# Fitting a minibinder to a Roseiflexus DNA polymerase beta domain

The surface covered by the starting minibinder was mostly one face of a target helix, rich in tyrosine and methionine, with an arginine near one end and a loop aspartate close by. It belonged to a DNA polymerase beta domain protein region from an unclassified Roseiflexus.

Target sequence: MRAVFSLPTDVAPRGLPPVAETLPPAIERLIREINPEKIILFGSYAYGRPTPDSDVDLLVVVRSDEPYRTRYMRVAMALYPRLFPLDLIVKTPEEIDEALQTCSPFLQEIYTRGICLYERK

Starting binder, 65 residues: MDYKELHEEFKRTMADPGAIVLAALLAMMKEENPGLSAEETFEEAKREFPEQAEAFERALERRAQ

Predicted starting complex, target first:
């Protein structure tokens, strides 16, 4: 059910396995525990030149009535154990729709250049 | 207290996951409401996330050693 994606196979945080080896299991846990609508990889791992110090940048879209702090905490904790630095954005489908309708350059870049790691069918 | 700096430090030192995530959240909350002091921000987060707040306090105590 996951989208096929390609990650740099030789980029790893210092003293840890490559992100290409450690990110897929973290995404599988996230899907199992949160059941998100969508997960998008963006930033240097998706369309730049990542270094060992680069964050893995993820947008996670979840359907939830919870306040944003609760959604963020739940999603962030579901990615543990993780073996990479993480920069996480958590949004609802409604928040995404609103941001795209108001032409947010940031979210437009994520949606056009990012790699969809998962989308609920 | 600068929560963004603590977040980067906690990530670098592989602190407890709850401490790392709470530091990120505190940084976001402080940016949303700059009128709150760092202490007020933490007390608000502590009410919502007591377990992660405990982890955060332990990570701070490790820094002091």

The binder's second helix lay along target Tyr72, Met73, Ala76, Met77 and Tyr80, while salt bridges reached target Arg69 and Asp55. All structures and effects on binding described here were computed, not measured. Each candidate was built from, and compared with, the best design up to that point, called the baseline. Edits always refer to the binder.

## 1. K11L and M29T

Together, K11L and M29T were predicted to impair binding severely. Binder Lys11, in the first helix, had formed a salt bridge with target Asp55, and Met29, in the second, had rested against target Arg69. The candidate could not be placed reliably on the target. Leucine carries no charge and threonine has little reach, so either edit could have been responsible.

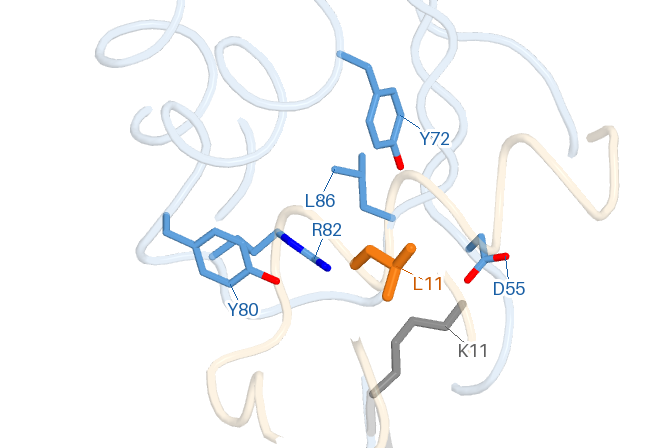
K11L is overlaid on the earlier pose near target Asp55, Tyr80 and Arg82, with the old side chain gray, the new one orange and target residues blue. In every panel, a dashed line is a polar contact in that particular model; the text goes by what most predictions agree on, which may be fewer bonds.

## 2. E32D

E32D was predicted to weaken binding greatly. Binder Glu32, late in the second helix, had only grazed target Tyr68 and Arg69, yet shortening it left the binding mode uncertain. Such faint contacts did not explain the loss, although aspartate's poorer fit to helices may have contributed.

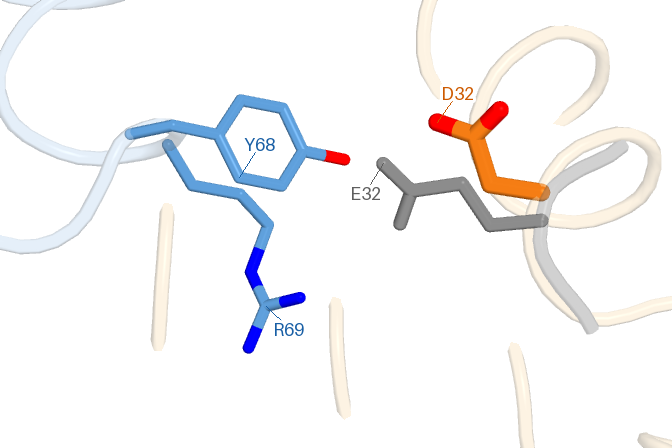
E32D is overlaid on the earlier pose beside target Tyr68 and Arg69.

## 3. V21F

With V21F, predicted binding fell sharply. Binder Val21, in the second helix, had nestled among target Tyr72, Met73, Ala76, Met77 and Tyr80. No dependable complex emerged with phenylalanine, probably because a site that enclosed valine had no room for a ring.

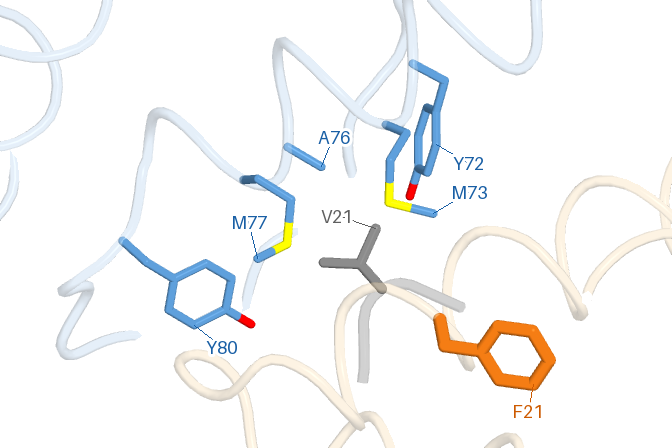
V21F is overlaid on the earlier pose among target Tyr72, Met73, Ala76, Met77 and Tyr80.

## 4. L22M

L22M was predicted to impair binding heavily. Binder Leu22, also in the second helix, had merely brushed target Met73, but with methionine the docking became unreliable. The contacts offered no reason for so large an effect from so mild an edit.

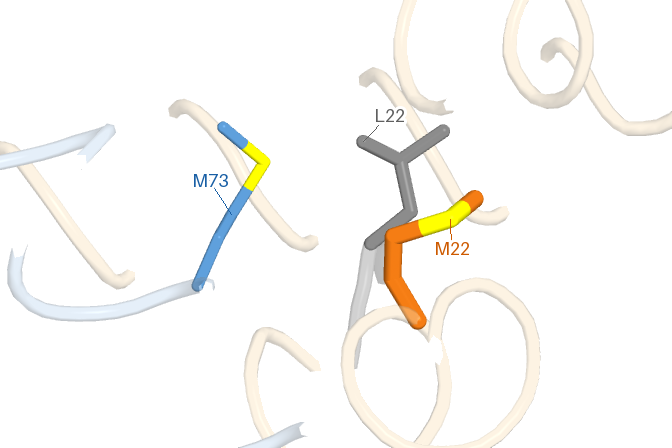
L22M is shown with target Met73.

## 5. L22F, E44K and E48P

Combining L22F, E44K and E48P brought a steep drop in predicted binding. Binder Glu44 and Glu48, in the third helix, had both paired with target Arg69, while Leu22 had skimmed Met73. The candidate found no convincing position. Lysine could have repelled the arginine, proline could have disrupted the helix, and phenylalanine added bulk, but their effects could not be separated.

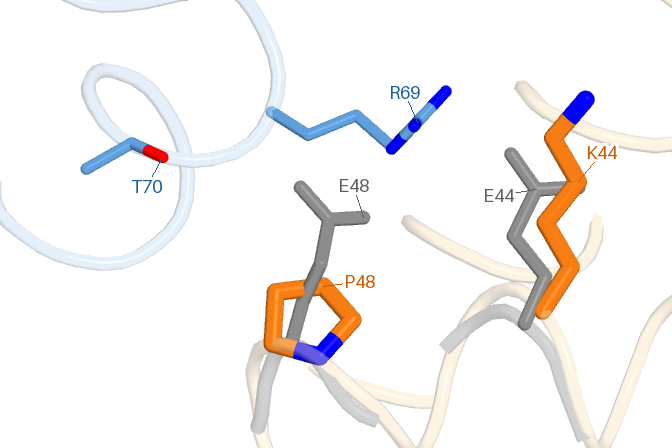
E44K and E48P are overlaid on the earlier pose near target Arg69 and Thr70.

## 6. P17M

On its own, P17M was predicted to impair binding markedly. Binder Pro17, at the start of the second helix, had leaned against target Tyr80, and the arrangement became uncertain without it. Proline both suits helix starts and stacks well against aromatic rings, and flexible methionine may have filled neither role.

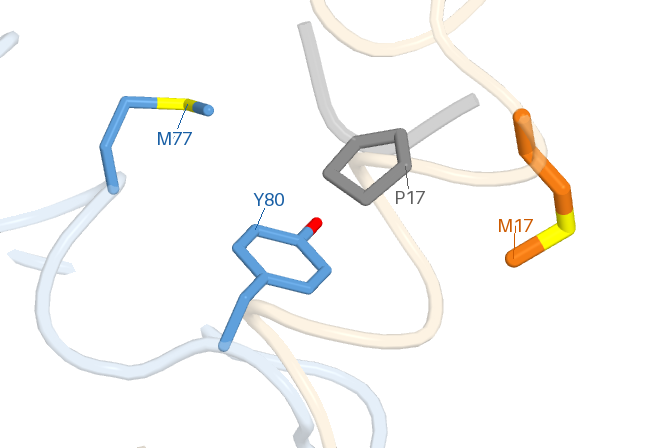
P17M is overlaid on the earlier pose beside target Met77 and Tyr80.

## 7. P17V and E44Q

The candidate carrying P17V and E44Q was predicted to bind far more weakly. It replaced the proline against target Tyr80 and neutralized a glutamate paired with target Arg69, and no trustworthy complex resulted. This agreed with a preference for proline at binder position 17, though the missing charge might also have mattered.

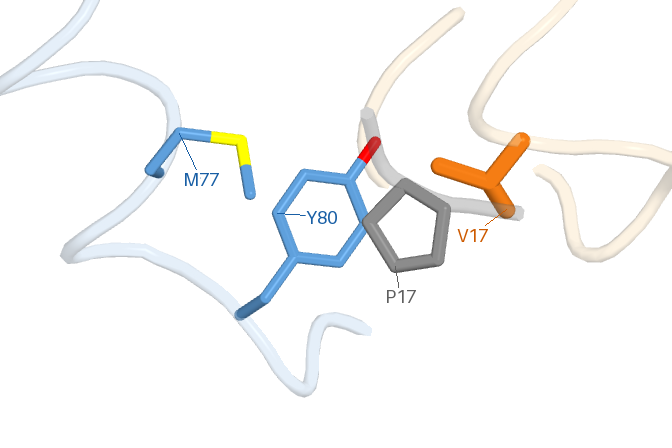
P17V is overlaid on the earlier pose near target Met77 and Tyr80.

## 8. E5A, R12H and M14G

E5A, R12H and M14G were jointly predicted to improve binding. None of the original residues had held a lasting contact with the target, nor did Ala5 in the first helix or Gly14 in the following loop. Binder His12, however, settled against target Pro85, as did the neighboring Lys11. Binder Glu8 also came near the similarly charged target Asp87.

A histidine ring against proline was a plausible source of the gain, but no edit was tested alone. All three entered the baseline.

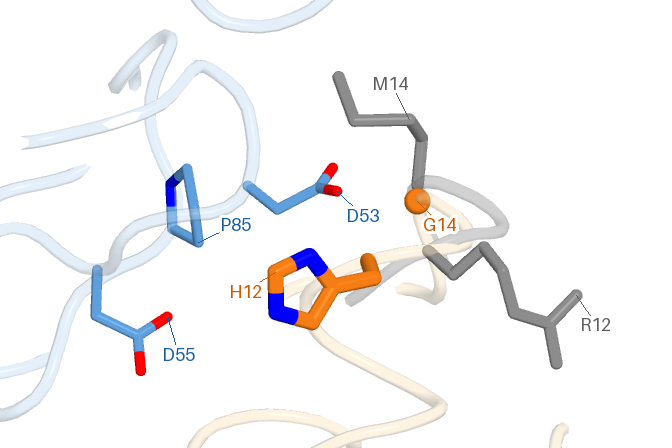
R12H and M14G are shown with target Asp53, Asp55 and Pro85.

## 9. E32L and Q52A

Pairing E32L with Q52A was predicted to impair binding substantially. In the new baseline, binder Glu32 lay against target Tyr68 and hydrogen-bonded to it, while Gln52, in the fourth helix, touched target Met73. The candidate's placement was unresolved. Leucine's side chain cannot hydrogen-bond and alanine covers little surface, so both edits were suspects.

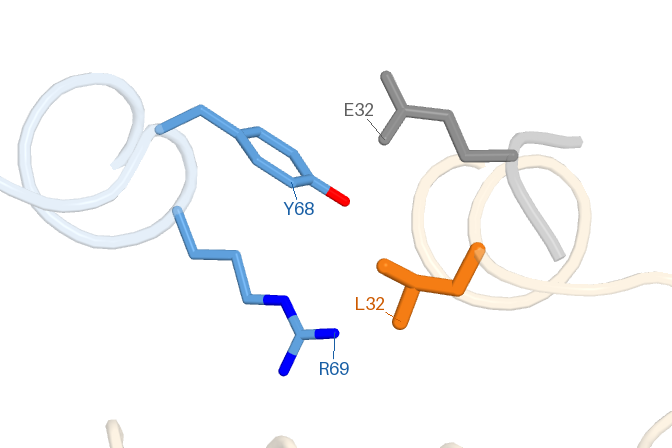
E32L is overlaid on the earlier pose beside target Tyr68 and Arg69.

## 10. L25Q and E48Q

Predicted binding suffered badly under L25Q and E48Q. Binder Leu25, in the middle of the second helix, had pressed against target Arg69, and Glu48 had formed a salt bridge with it. No reliable complex was obtained. Arginine offers a nonpolar stem and a charged tip, and these glutamines presumably matched them less well than leucine and glutamate.

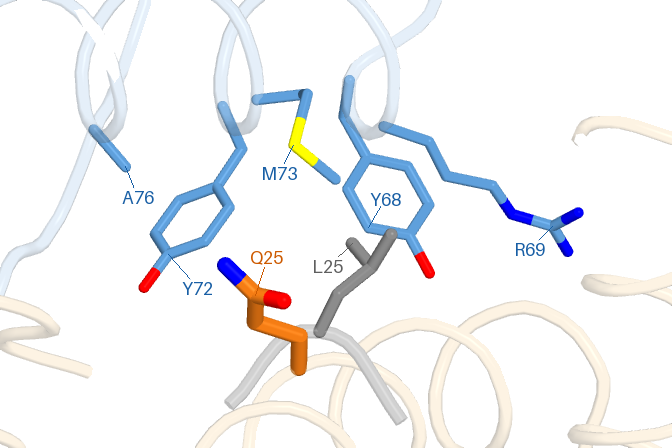
L25Q is overlaid on the earlier pose near target Arg69, Tyr72 and Met73.

## 11. M28A, E32S and F49N

M28A, E32S and F49N together were predicted to impair binding strongly. Binder Met28 had covered target Tyr72, Glu32 had hydrogen-bonded to Tyr68, and Phe49, in the loop after the third helix, had spanned Arg69, Thr70 and Met73. Every replacement was smaller, and the lost surface may have been why the binder had no well-defined position.

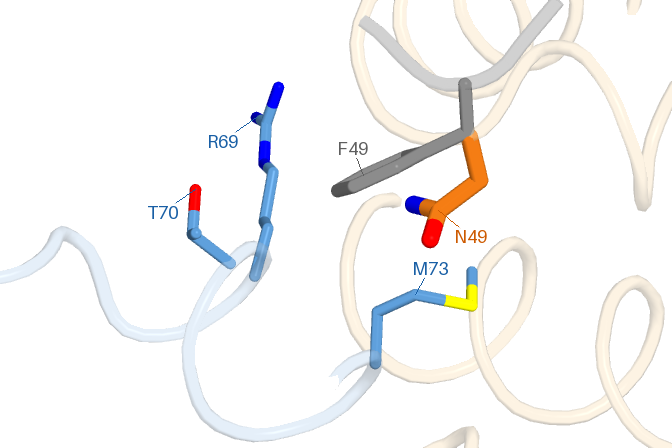
F49N is overlaid on the earlier pose with target Arg69, Thr70 and Met73.

## 12. L25D and M29E

Introducing L25D and M29E produced a large predicted loss of binding. Binder Leu25 and Met29 had both made nonpolar contact with target Arg69, and the acidic version could not be docked with confidence. Opposite charge alone was evidently insufficient, perhaps because burying carboxylates here cost more than their attraction to arginine repaid.

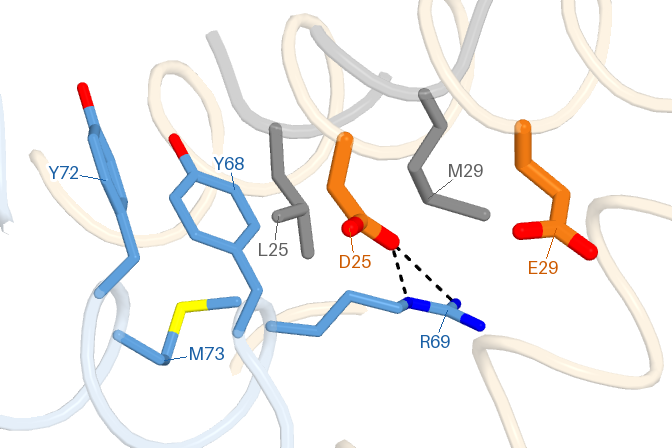
L25D and M29E are shown with target Tyr68, Arg69, Tyr72 and Met73.

## 13. F49N

F49N by itself was predicted to impair binding severely. Without the binder's ring over target Arg69, Thr70 and Met73, the complex was again uncertain. Small, polar asparagine probably could not cover that patch. This edit was enough to cause a loss like that of candidate 11, which therefore said little about M28A or E32S.

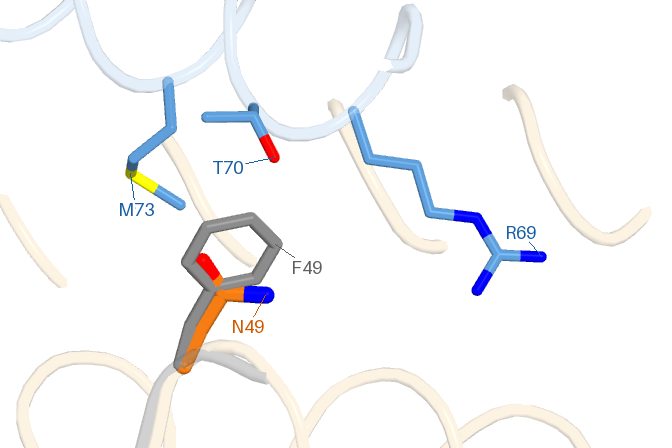
F49N is overlaid on the earlier pose against target Arg69, Thr70 and Met73.

## 14. N33E

N33E was predicted to improve binding. Binder Asn33, in the loop after the second helix, had made no persistent contact, whereas Glu33 formed a salt bridge with target Arg69. Unlike the acids in candidate 12, this one added charge while leaving the nonpolar contacts in place, which likely explained the benefit. It joined the baseline.

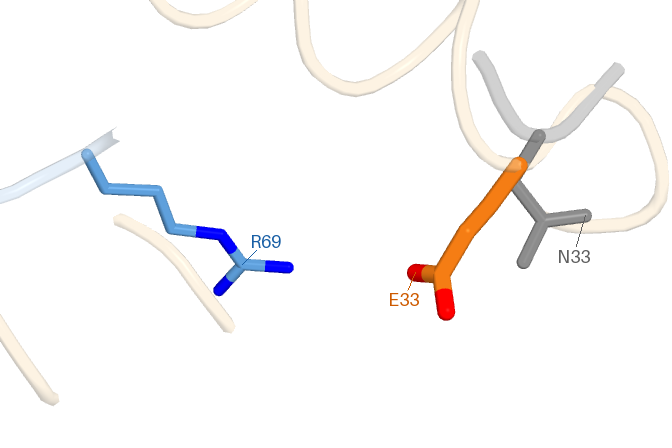
N33E is shown with target Arg69.

## 15. L22M

On this baseline, L22M was predicted to leave binding essentially unchanged. Binder Met22 grazed target Met73 just as leucine had, although Glu32 no longer rested against target Tyr68. The contrast with candidate 4 suggested that the edit's effect depended on the rest of the binder, with the starting design perhaps more easily unsettled. Leucine was retained.

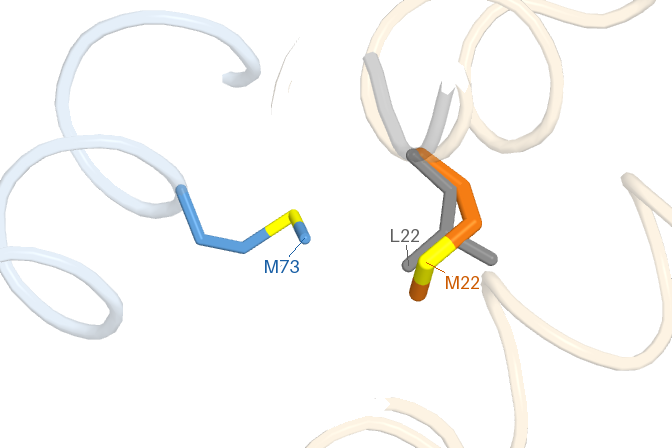
L22M is shown beside target Met73.

## 16. E8D and M28I

E8D with M28I was predicted to strengthen binding. In the binder's second helix, Met28 had contacted target Tyr72, while Ile28 reached Tyr68 as well. In the first helix, Asp8 remained near the negative charges of target Asp55 and Asp87, as Glu8 had been. Branched isoleucine fitting against both tyrosines was the more visible explanation, but its contribution was not isolated. Both edits were carried forward.

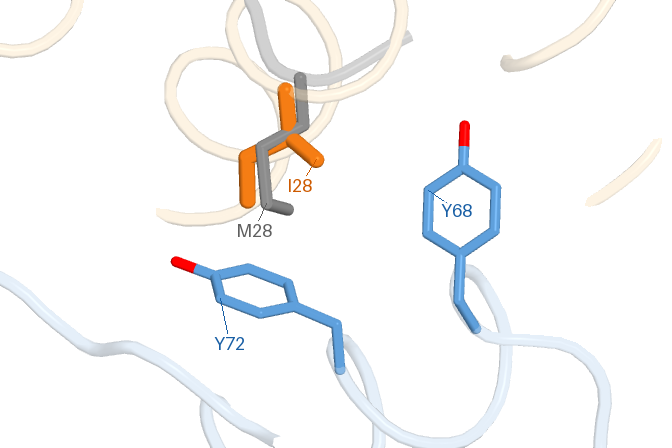
M28I is shown with target Tyr68 and Tyr72.

## 17. L22F

Made alone, L22F was predicted to impair binding greatly. Binder Phe22 did not maintain leucine's slight contact with target Met73, and binder Leu25 lost its contact with target Tyr72. The ring may have nudged the second helix out of place. Since similarly sized methionine had been tolerated in candidate 15, bulk was a reasonable suspect.

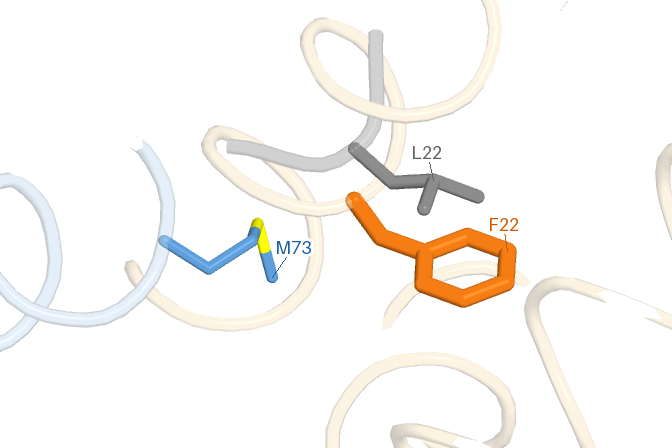
L22F is shown with target Met73.

## 18. I28Q, L36E and E54R

The combination of I28Q, L36E and E54R was predicted to weaken binding drastically. Where binder Ile28 had sat firmly against target Tyr68 and Tyr72, Gln28 only skimmed them and target Leu88. Binder positions 36, in a loop, and 54, in the fourth helix, made no lasting target contact before or after.

Elsewhere, binder His12 lost a hydrogen bond to target Asp55, Glu33 lost its salt bridge to Arg69, and Asp8 moved away from Asp87. A polar amide against the tyrosines was a likely cause, though the other edits could have disturbed the fold. The baseline stayed unchanged.

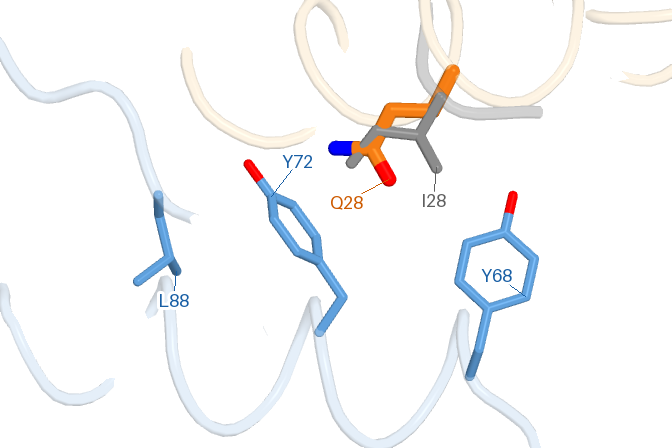
I28Q is shown with target Tyr68, Tyr72 and Leu88.

## The resulting design

Candidate 16 was the best overall, carrying E5A, E8D, R12H, M14G, M28I and N33E. It had a confidently modelled interface and was predicted to bind far better than the starting design.

Final binder: MDYKALHDEFKHTGADPGAIVLAALLAIMKEEEPGLSAEETFEEAKREFPEQAEAFERALERRAQ

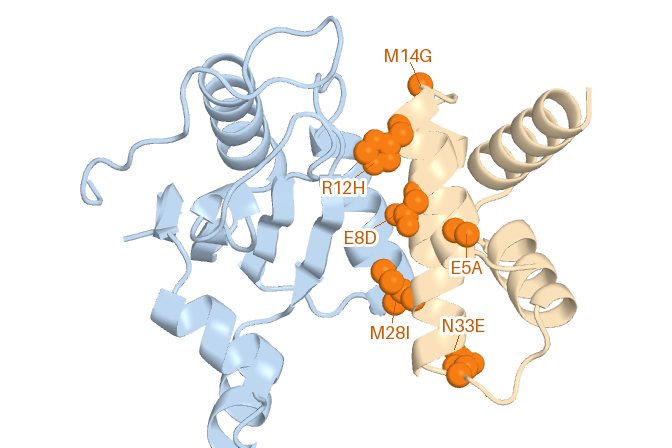
The whole final complex is shown with the target pale blue, the binder pale orange and side chains that differ from the start as orange spheres.

## What this target wants from a binder

The predictions favored a closely fitted nonpolar face on the binder's second helix: proline at 17 against target Tyr80, compact valine at 21 beside Met73, Ala76 and Met77, and Ala24, Leu25, Ile28 and Met29 along Tyr68, Arg69 and Tyr72. A large ring at binder position 49 covered target Arg69 and Met73, and glutamate at 32 met Tyr68.

Around that face, they favored binder glutamates at 33, 44 and 48 for target Arg69. In the first helix, Lys11 paired with target Asp55 and Asp87, His12 hydrogen-bonded to Asp55, and both lay against Pro85. Binder Asp8 remained near like charges, with no demonstrated benefit of its own.

The clearest edits to avoid were phenylalanine at 21 or 22, methionine at 17, aspartate at 32 and asparagine at 49. With less certainty, because the edits came in groups, the predictions also disfavored polar residues at 25, 28 and 29 and removal of the charges at 11, 44 and 48.